Refining a nanobody against a PadR family regulator

The target is a PadR family transcriptional regulator from Rhodopseudomonas faecalis, possibly just one domain of it. The site spans short stretches of helix and strand and the loops beside them.

Target sequence: MFKCGAGGFGGRRFQHAPPDQGGGNFGGFGGLGRGGGQNSGRGRSRRMGRLFGHGDLHLIILRLITERPRSGYDLMKSIEDSVAGAYSPSPGTIYPALALLEDRGFVEVNGEGRAKLYSATDAGRSYLGDNRDVVEAMLARIAEVGASRAAVPAPVVRAMENLKLALQLRMERGAPSEEAARAIAAAIDRAVTEIERS

Starting nanobody: QVQLVESGGGLVQAGGSLRLSCAASGFTLSNSIVWWYRQAPGKEREWVAAINIDDGYTWYADSVKGRFTISRDNAKNTVYLQMNSLKPEDTAVYYCNVEKYDDYGYSTDYWGQGTQVTVSA

This is the structural model for those sequences.
Amino acid sequence: MFKCGAGGFGGRRFQHAPPDQGGGNFGGFGGLGRGGGQNSGRGRSRRMGRLFGHGDLHLIILRLITERPRSGYDLMKSIEDSVAGAYSPSPGTIYPALALLEDRGFVEVNGEGRAKLYSATDAGRSYLGDNRDVVEAMLARIAEVGASRAAVPAPVVRAMENLKLALQLRMERGAPSEEAARAIAAAIDRAVTEIERS
Amino acid sequence: QVQLVESGGGLVQAGGSLRLSCAASGFTLSNSIVWWYRQAPGKEREWVAAINIDDGYTWYADSVKGRFTISRDNAKNTVYLQMNSLKPEDTAVYYCNVEKYDDYGYSTDYWGQGTQVTVSA
Repeated sequence: MFKCGAGGFGGRRFQHAPPDQGGGNFGGFGGLGRGGGQNSGRGRSRRMGRLFGHGDLHLIILRLITERPRSGYDLMKSIEDSVAGAYSPSPGTIYPALALLEDRGFVEVNGEGRAKLYSATDAGRSYLGDNRDVVEAMLARIAEVGASRAAVPAPVVRAMENLKLALQLRMERGAPSEEAARAIAAAIDRAVTEIERS
Repeated sequence: QVQLVESGGGLVQAGGSLRLSCAASGFTLSNSIVWWYRQAPGKEREWVAAINIDDGYTWYADSVKGRFTISRDNAKNTVYLQMNSLKPEDTAVYYCNVEKYDDYGYSTDYWGQGTQVTVSA
């Protein structure tokens, strides 16, 4: 088993998270908008997105499901945790991948309402084995990204999670005005200044 | 006010049986998956079994299939884990977890304090 996470869950869950609104937006903010060199923050975001490039996300999803049954929300959280927030998949990314896996008979979904879990079939386990080299390469890259970012002390990680939640809850109340958006940005800029002085 | 209370743990010889209970108070178990996890000394916490409270569908880890049965009594707001044919490797603290879903598909986790199960050779 690949050992980048502890305890099989890969991290914490959001306890009061709002509905998804394009998910993952804040997972990449460390790479956005701050050009310090020739590569923009968008270049780093694209590199993180290429961890799960064309068609590969479904393999990681299937791997996680073979470890234990998972809901779609659990999958989004687990993937985000595995890279320490560098990438945060959205429902628009996860659910089409789940539909593909289900269509091909690699997973089955059971449960009613919102409490549905996906489980791997024998065909899904076989398919994962047939793609072992690709999966192992992806897991190694995920571990590298996660380890690099996990060098951040736990109090800082907790604070970043709180910031993500606060932003999610604010955006759920509707799109901010230009003034509110500037106020939010200014608050974050002040935090950046304080971090640089510490 | 919100509590999950596990009970039914104890010391038993290999081959024996125990029944664990997880009683919820302060909220109802509707719209939930209830999980049993266990953690042996020096090991990572691992899943054991789960049940969808609303339709009764169950999931089991391979290591316990055929020996453990998860069930619910919705009237008592309680979930059970019947553990038969116990082995020394089943020795662990067993935790109840409630993964409760809201109307938007988000979940909140509630955890119990755990109950010790010890299986002697």

Residues are numbered sequentially along each chain, without an antibody numbering scheme. All structures and effects on binding are a prediction model's estimates, not measurements. Each candidate is made from, and compared with, the best so far, called the working design.

The first candidate, N52I+E99D, is far less likely to bind, by the model. Asn52 in CDR2 originally hydrogen-bonds to the backbone of target Ala115, while Glu99 in CDR3 grazes target Ser71. Isoleucine's side chain cannot make that bond, but with two replacements and no reliable pose, neither can be singled out.

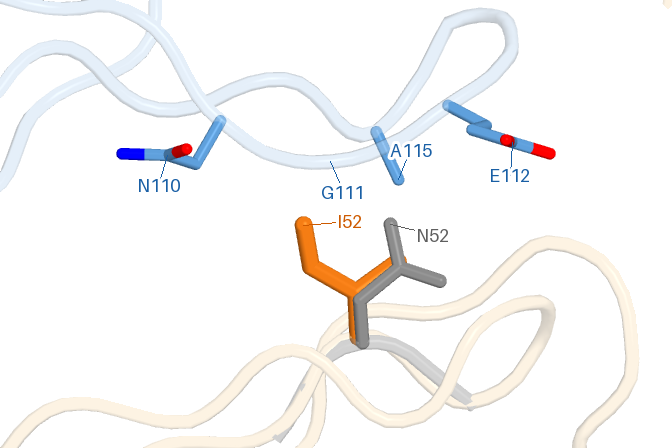
N52I overlaid on the earlier pose near target Asn110, Gly111, Glu112 and Ala115, with the old side chain gray, the new one orange and target residues blue. Throughout, dashed lines are the polar contacts of just the one model drawn; the text follows the consensus of the predictions, so the two can differ.

Y106L leaves expected affinity about the same. Tyr106 in CDR3 rests against the target's Ala17, Pro18 and Tyr73. In a shifted pose, leucine keeps only Tyr73, suggesting that the other two contacts matter little.

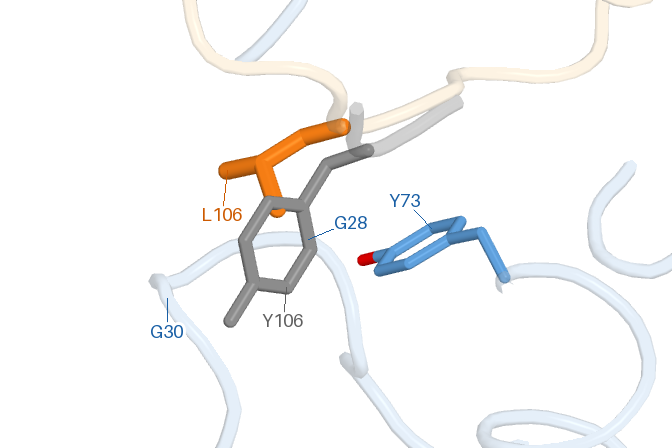
Y106L with target Gly28, Gly30 and Tyr73.

W35V is expected to reduce affinity sharply. Trp35 in CDR1 lies against the target's Pro69 and Leu117, and with valine the model finds no convincing pose. A small branched side chain probably cannot cover this hydrophobic patch as the broad indole ring does.

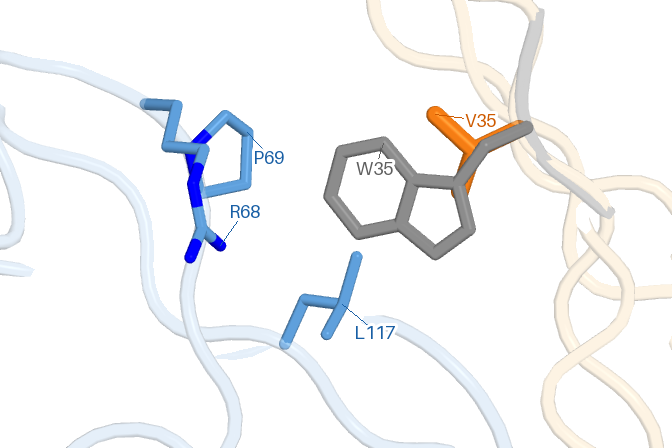
W35V overlaid on the earlier pose near target Arg68, Pro69 and Leu117.

With N52D, the nanobody is much less likely to bind, by the model, and has no dependable pose. Aspartate keeps asparagine's shape but loses its hydrogen-bond donor and adds negative charge near target Glu112. Isoleucine also lacks that donor, so the amide's bond to the target backbone plausibly matters.

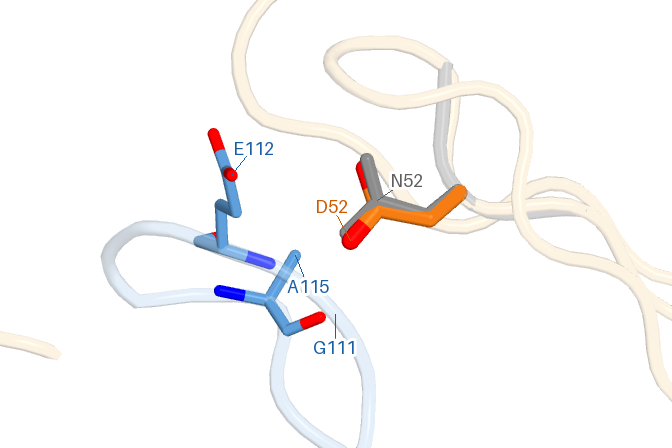
N52D overlaid on the earlier pose near target Gly111, Glu112 and Ala115.

W59F is also expected to reduce affinity greatly. Trp59 in CDR2 covers the target's Pro69, Asn110 and Leu117, whereas phenylalanine yields no trustworthy pose. Being aromatic is apparently not enough: the position may need tryptophan's larger surface or its ring NH.

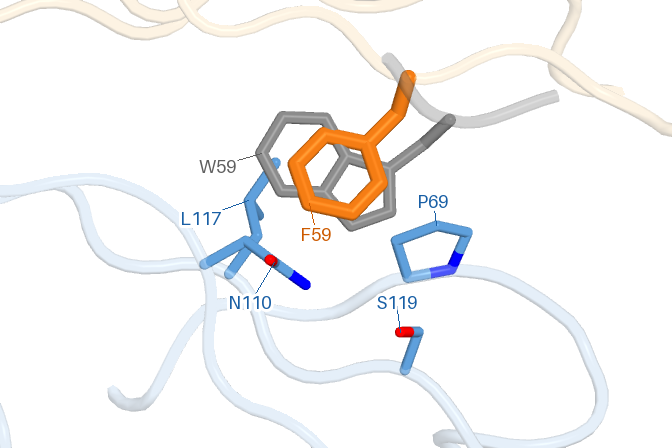
W59F with target Pro69, Asn110, Leu117 and Ser119.

G105Y makes the nanobody more likely to bind, by the model. Gly105 in CDR3 only brushes the target's Tyr73 and Arg114, while tyrosine reaches target Pro91 and Tyr95. The pose moves, and the backbone of binder Asp103 loses its hydrogen bond to Arg114. Either added packing or a less flexible loop could explain the gain. G105Y enters the working design.

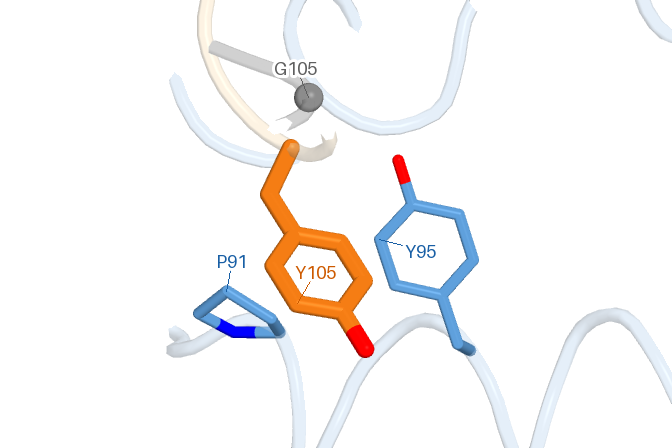
G105Y with target Pro91 and Tyr95.

D55N is expected to reduce affinity. Asp55 in CDR2 touches target Glu112 and hydrogen-bonds to its backbone, despite their like charges. Asparagine removes the repulsion but, in a shifted pose, loses the bond and only skims target Gly111 and Glu112. The bond seems worth more than the repulsion costs.

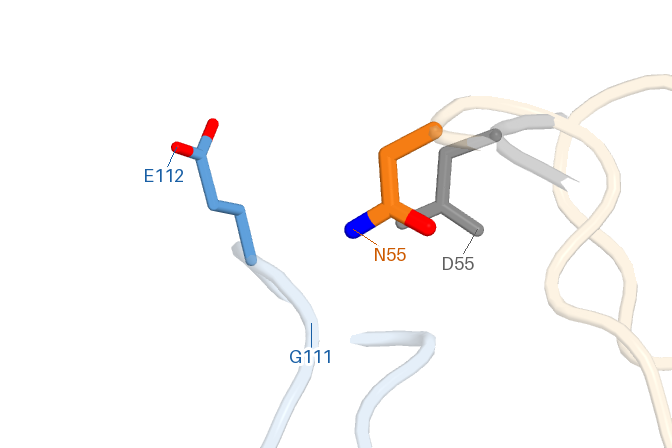
D55N with target Gly111 and Glu112.

Expected affinity hardly changes with Y104D. Tyr104 in CDR3 leans on target Arg114, and aspartate forms a salt bridge with it instead as the pose adjusts. The new charge pair may simply offset the lost packing, so the tyrosine stays.

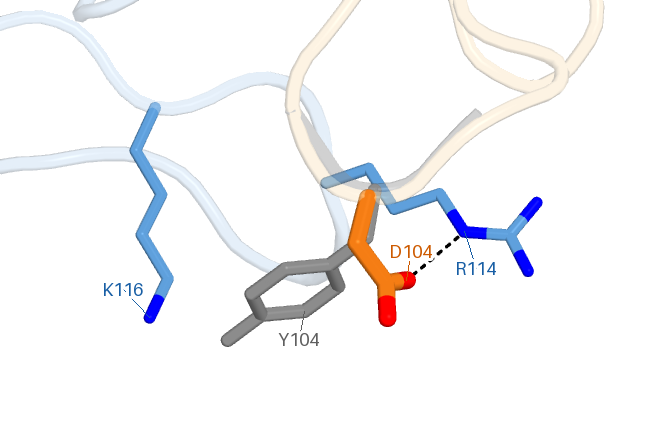
Y104D with target Arg114 and Lys116.

Y105W+S107N is far less likely to bind, by the model. In the altered pose, Trp105 gives up tyrosine's contacts with target Pro91 and Tyr95 and finds no stable partner. Asn107, also in CDR3, touches target Tyr73 just as serine does. The bulkier ring may fit poorly, but the two effects cannot be separated.

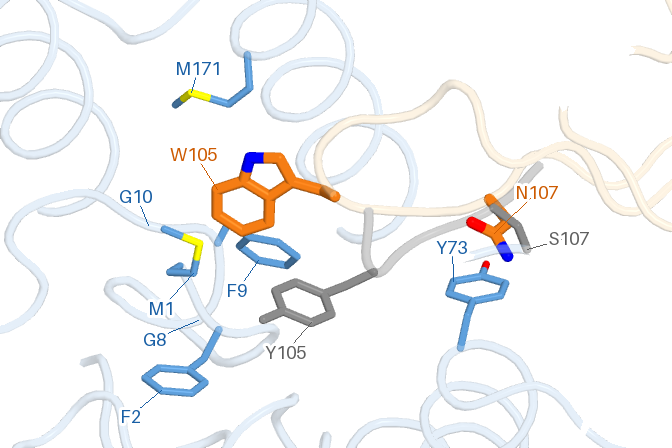
Y105W+S107N with target residues including Phe2, Phe9, Tyr73 and Met171.

A large drop in affinity is expected for Y106P. In the working design, Tyr106 contacts the target's Tyr73 and Pro91; proline retains only Tyr73, and the pose changes. Since leucine is tolerated with that same lone contact, the likelier cause is proline's restriction of the loop backbone.

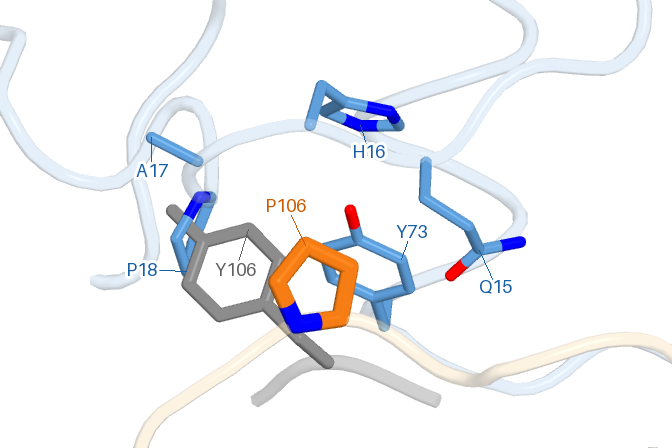
Y106P with target Gln15, His16, Ala17, Pro18 and Tyr73.

E99K leaves the nanobody much less likely to bind, by the model. Glu99 now hydrogen-bonds to target Ser71, whereas lysine makes no lasting contact in a shifted pose. Lysine cannot accept a hydrogen bond, and its positive charge may sit badly on an arginine-rich target.

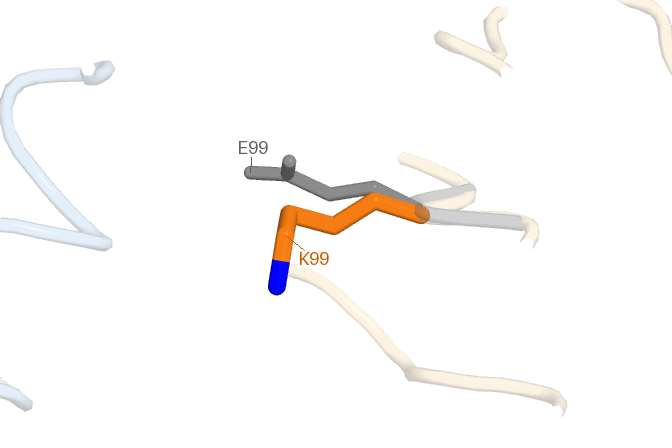
Close-up of E99K, with no target residue near enough to draw.

Y101F is expected to enhance affinity. Tyr101 in CDR3 hydrogen-bonds to target Ser71 and lies against target Arg114 and Ala115. Phenylalanine loses the bond but packs against all three as the pose adjusts. Perhaps the ring settles better without a hydroxyl to accommodate. Y101F joins G105Y in the working design.

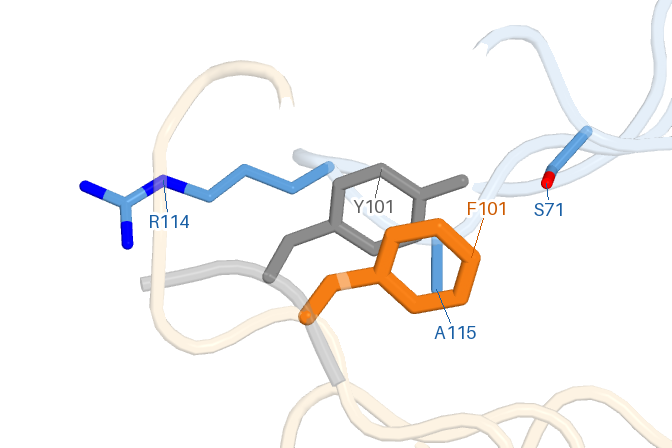
Y101F with target Ser71, Arg114 and Ala115.

F101I is less likely to bind, by the model. Isoleucine keeps the target's Arg114 and Ala115 but no longer reaches Ser71. As the pose moves, binder Asp102 loses a backbone hydrogen bond to Arg114, and binder Glu99 approaches the like-charged target Asp74. A flat ring seems to fill this space better than a branched chain.

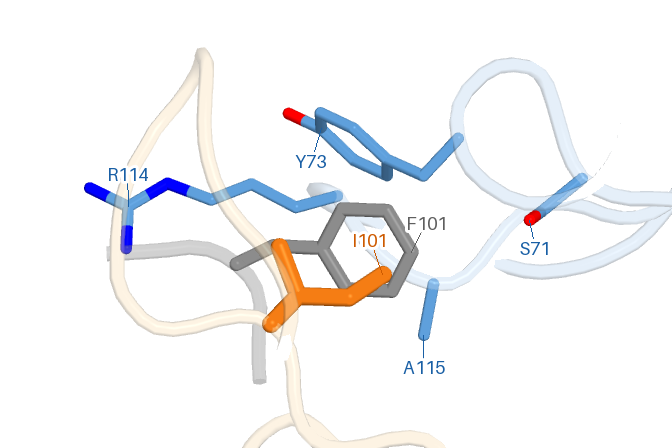
F101I with target Ser71, Tyr73, Arg114 and Ala115.

Y106F makes no real difference to expected affinity. Both rings rest on target Tyr73, though the pose shifts, so the hydroxyl appears dispensable. Tyr106 is kept.

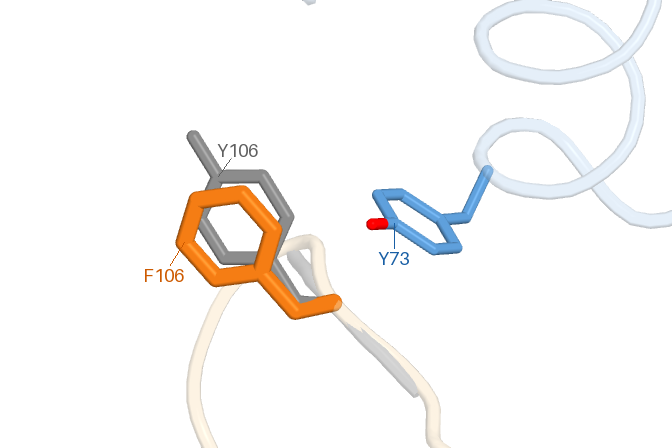
Y106F with target Tyr73.

Y105S is about as likely to bind as the working design, by the model. Serine abandons the target's Pro91 and Tyr95 and just grazes Tyr73 and Arg114. In the new pose, framework Trp47 hydrogen-bonds to the backbone of target Glu67, and binder Asp55 meets target Gly111. These gains may compensate, or the earlier benefit may have come mainly from removing glycine's flexibility. Tyr105 remains.

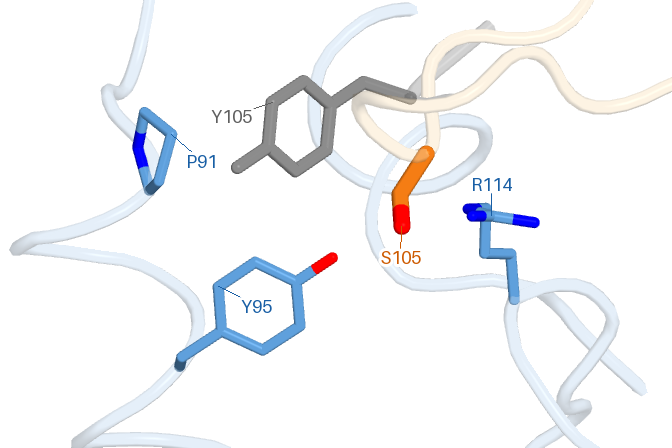
Y105S with target Pro91, Tyr95 and Arg114.

With D102E, expected affinity holds steady. This CDR3 position hydrogen-bonds to target Arg114 through its backbone both before and after, which probably explains why a longer side chain matters little.

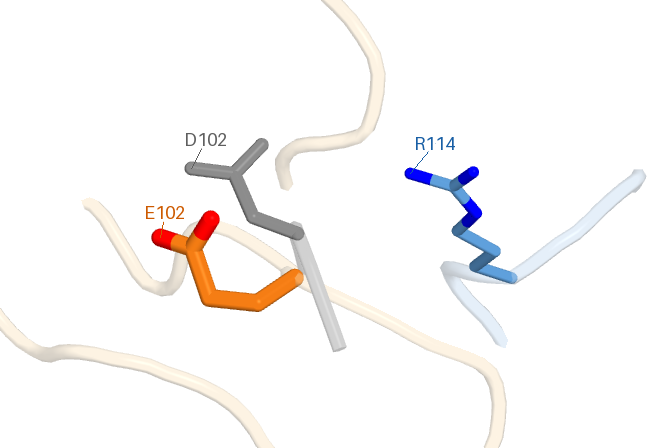
D102E with target Arg114.

I33E is expected to reduce affinity severely. Ile33 in CDR1 sits on the target's Ala115 and Leu117, and glutamate leaves no credible pose. Burying a charge against these nonpolar side chains is probably too costly.

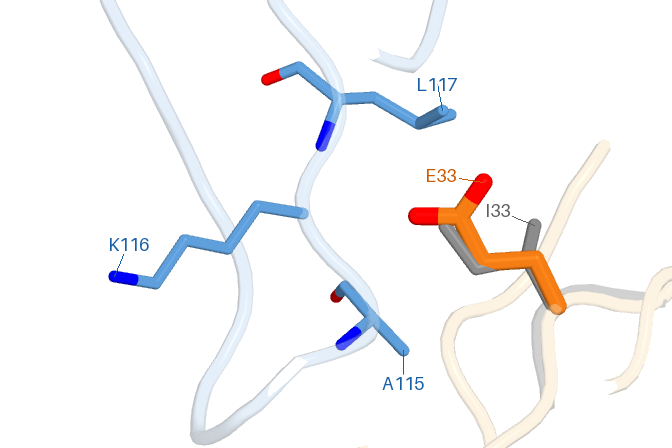
I33E overlaid on the earlier pose near target Ala115, Lys116 and Leu117.

D103Y+Y106R is more likely to bind, by the model. The local CDR3 contacts do not explain why: position 103 still only brushes target Arg114, and position 106 still rests on target Tyr73. The pose shifts, however, bringing binder Asn52 and Asp55 against target Gly111 and giving Asn52 a hydrogen bond to the backbone of target Glu112. Meanwhile, binder Tyr105 leaves target Pro91 and Tyr95, and binder Asp102 loses its bond to Arg114. Closer CDR2 contact may account for the gain, but neither replacement can be credited alone. Both are carried forward.

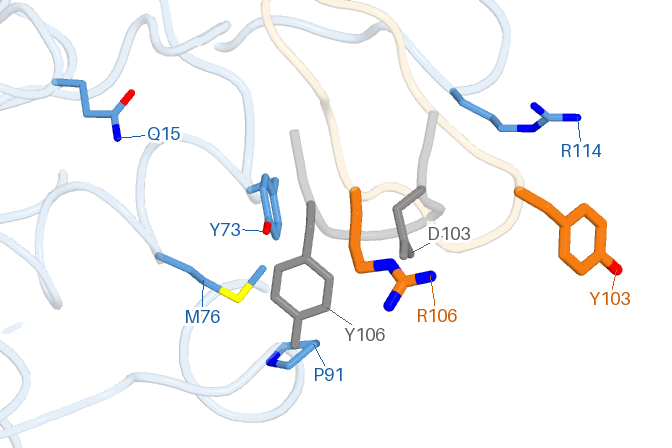
D103Y+Y106R with target Gln15, Tyr73, Met76, Pro91 and Arg114.

The best design overall is therefore Y101F+D103Y+G105Y+Y106R. By the model, it is far more likely to bind than the starting nanobody, and its interface is predicted with confidence.

Final nanobody: QVQLVESGGGLVQAGGSLRLSCAASGFTLSNSIVWWYRQAPGKEREWVAAINIDDGYTWYADSVKGRFTISRDNAKNTVYLQMNSLKPEDTAVYYCNVEKFDYYYRSTDYWGQGTQVTVSA

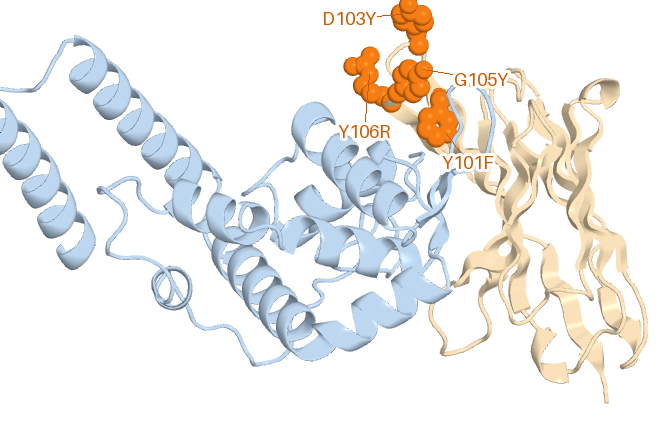
The whole final complex, with the target pale blue, the binder pale orange and side chains that differ from the start as orange spheres.

The predictions favor a binder that covers the target's Pro69, Ala115 and Leu117 with hydrophobic side chains: isoleucine at 33 and tryptophans at 35 and 59. Beside this core, they favor Asn52 and Asp55 bonding to the target backbone at Glu112 and Ala115, Glu99 bonding to target Ser71, and phenylalanine at 101 against target Ser71, Arg114 and Ala115. Binder Tyr37, Trp47, Tyr57 and Trp111 also make contact, but their importance is untested.

The rest of CDR3 looks more forgiving. Position 105 does well with tyrosine or serine, and 106 meets target Tyr73 with aromatic, aliphatic or, alongside Tyr103, positively charged side chains. The predictions argue against shrinking either core tryptophan, putting negative charge at 33 or 52, neutralizing Asp55, reversing the charge at 99, or placing isoleucine at 101 or proline at 106.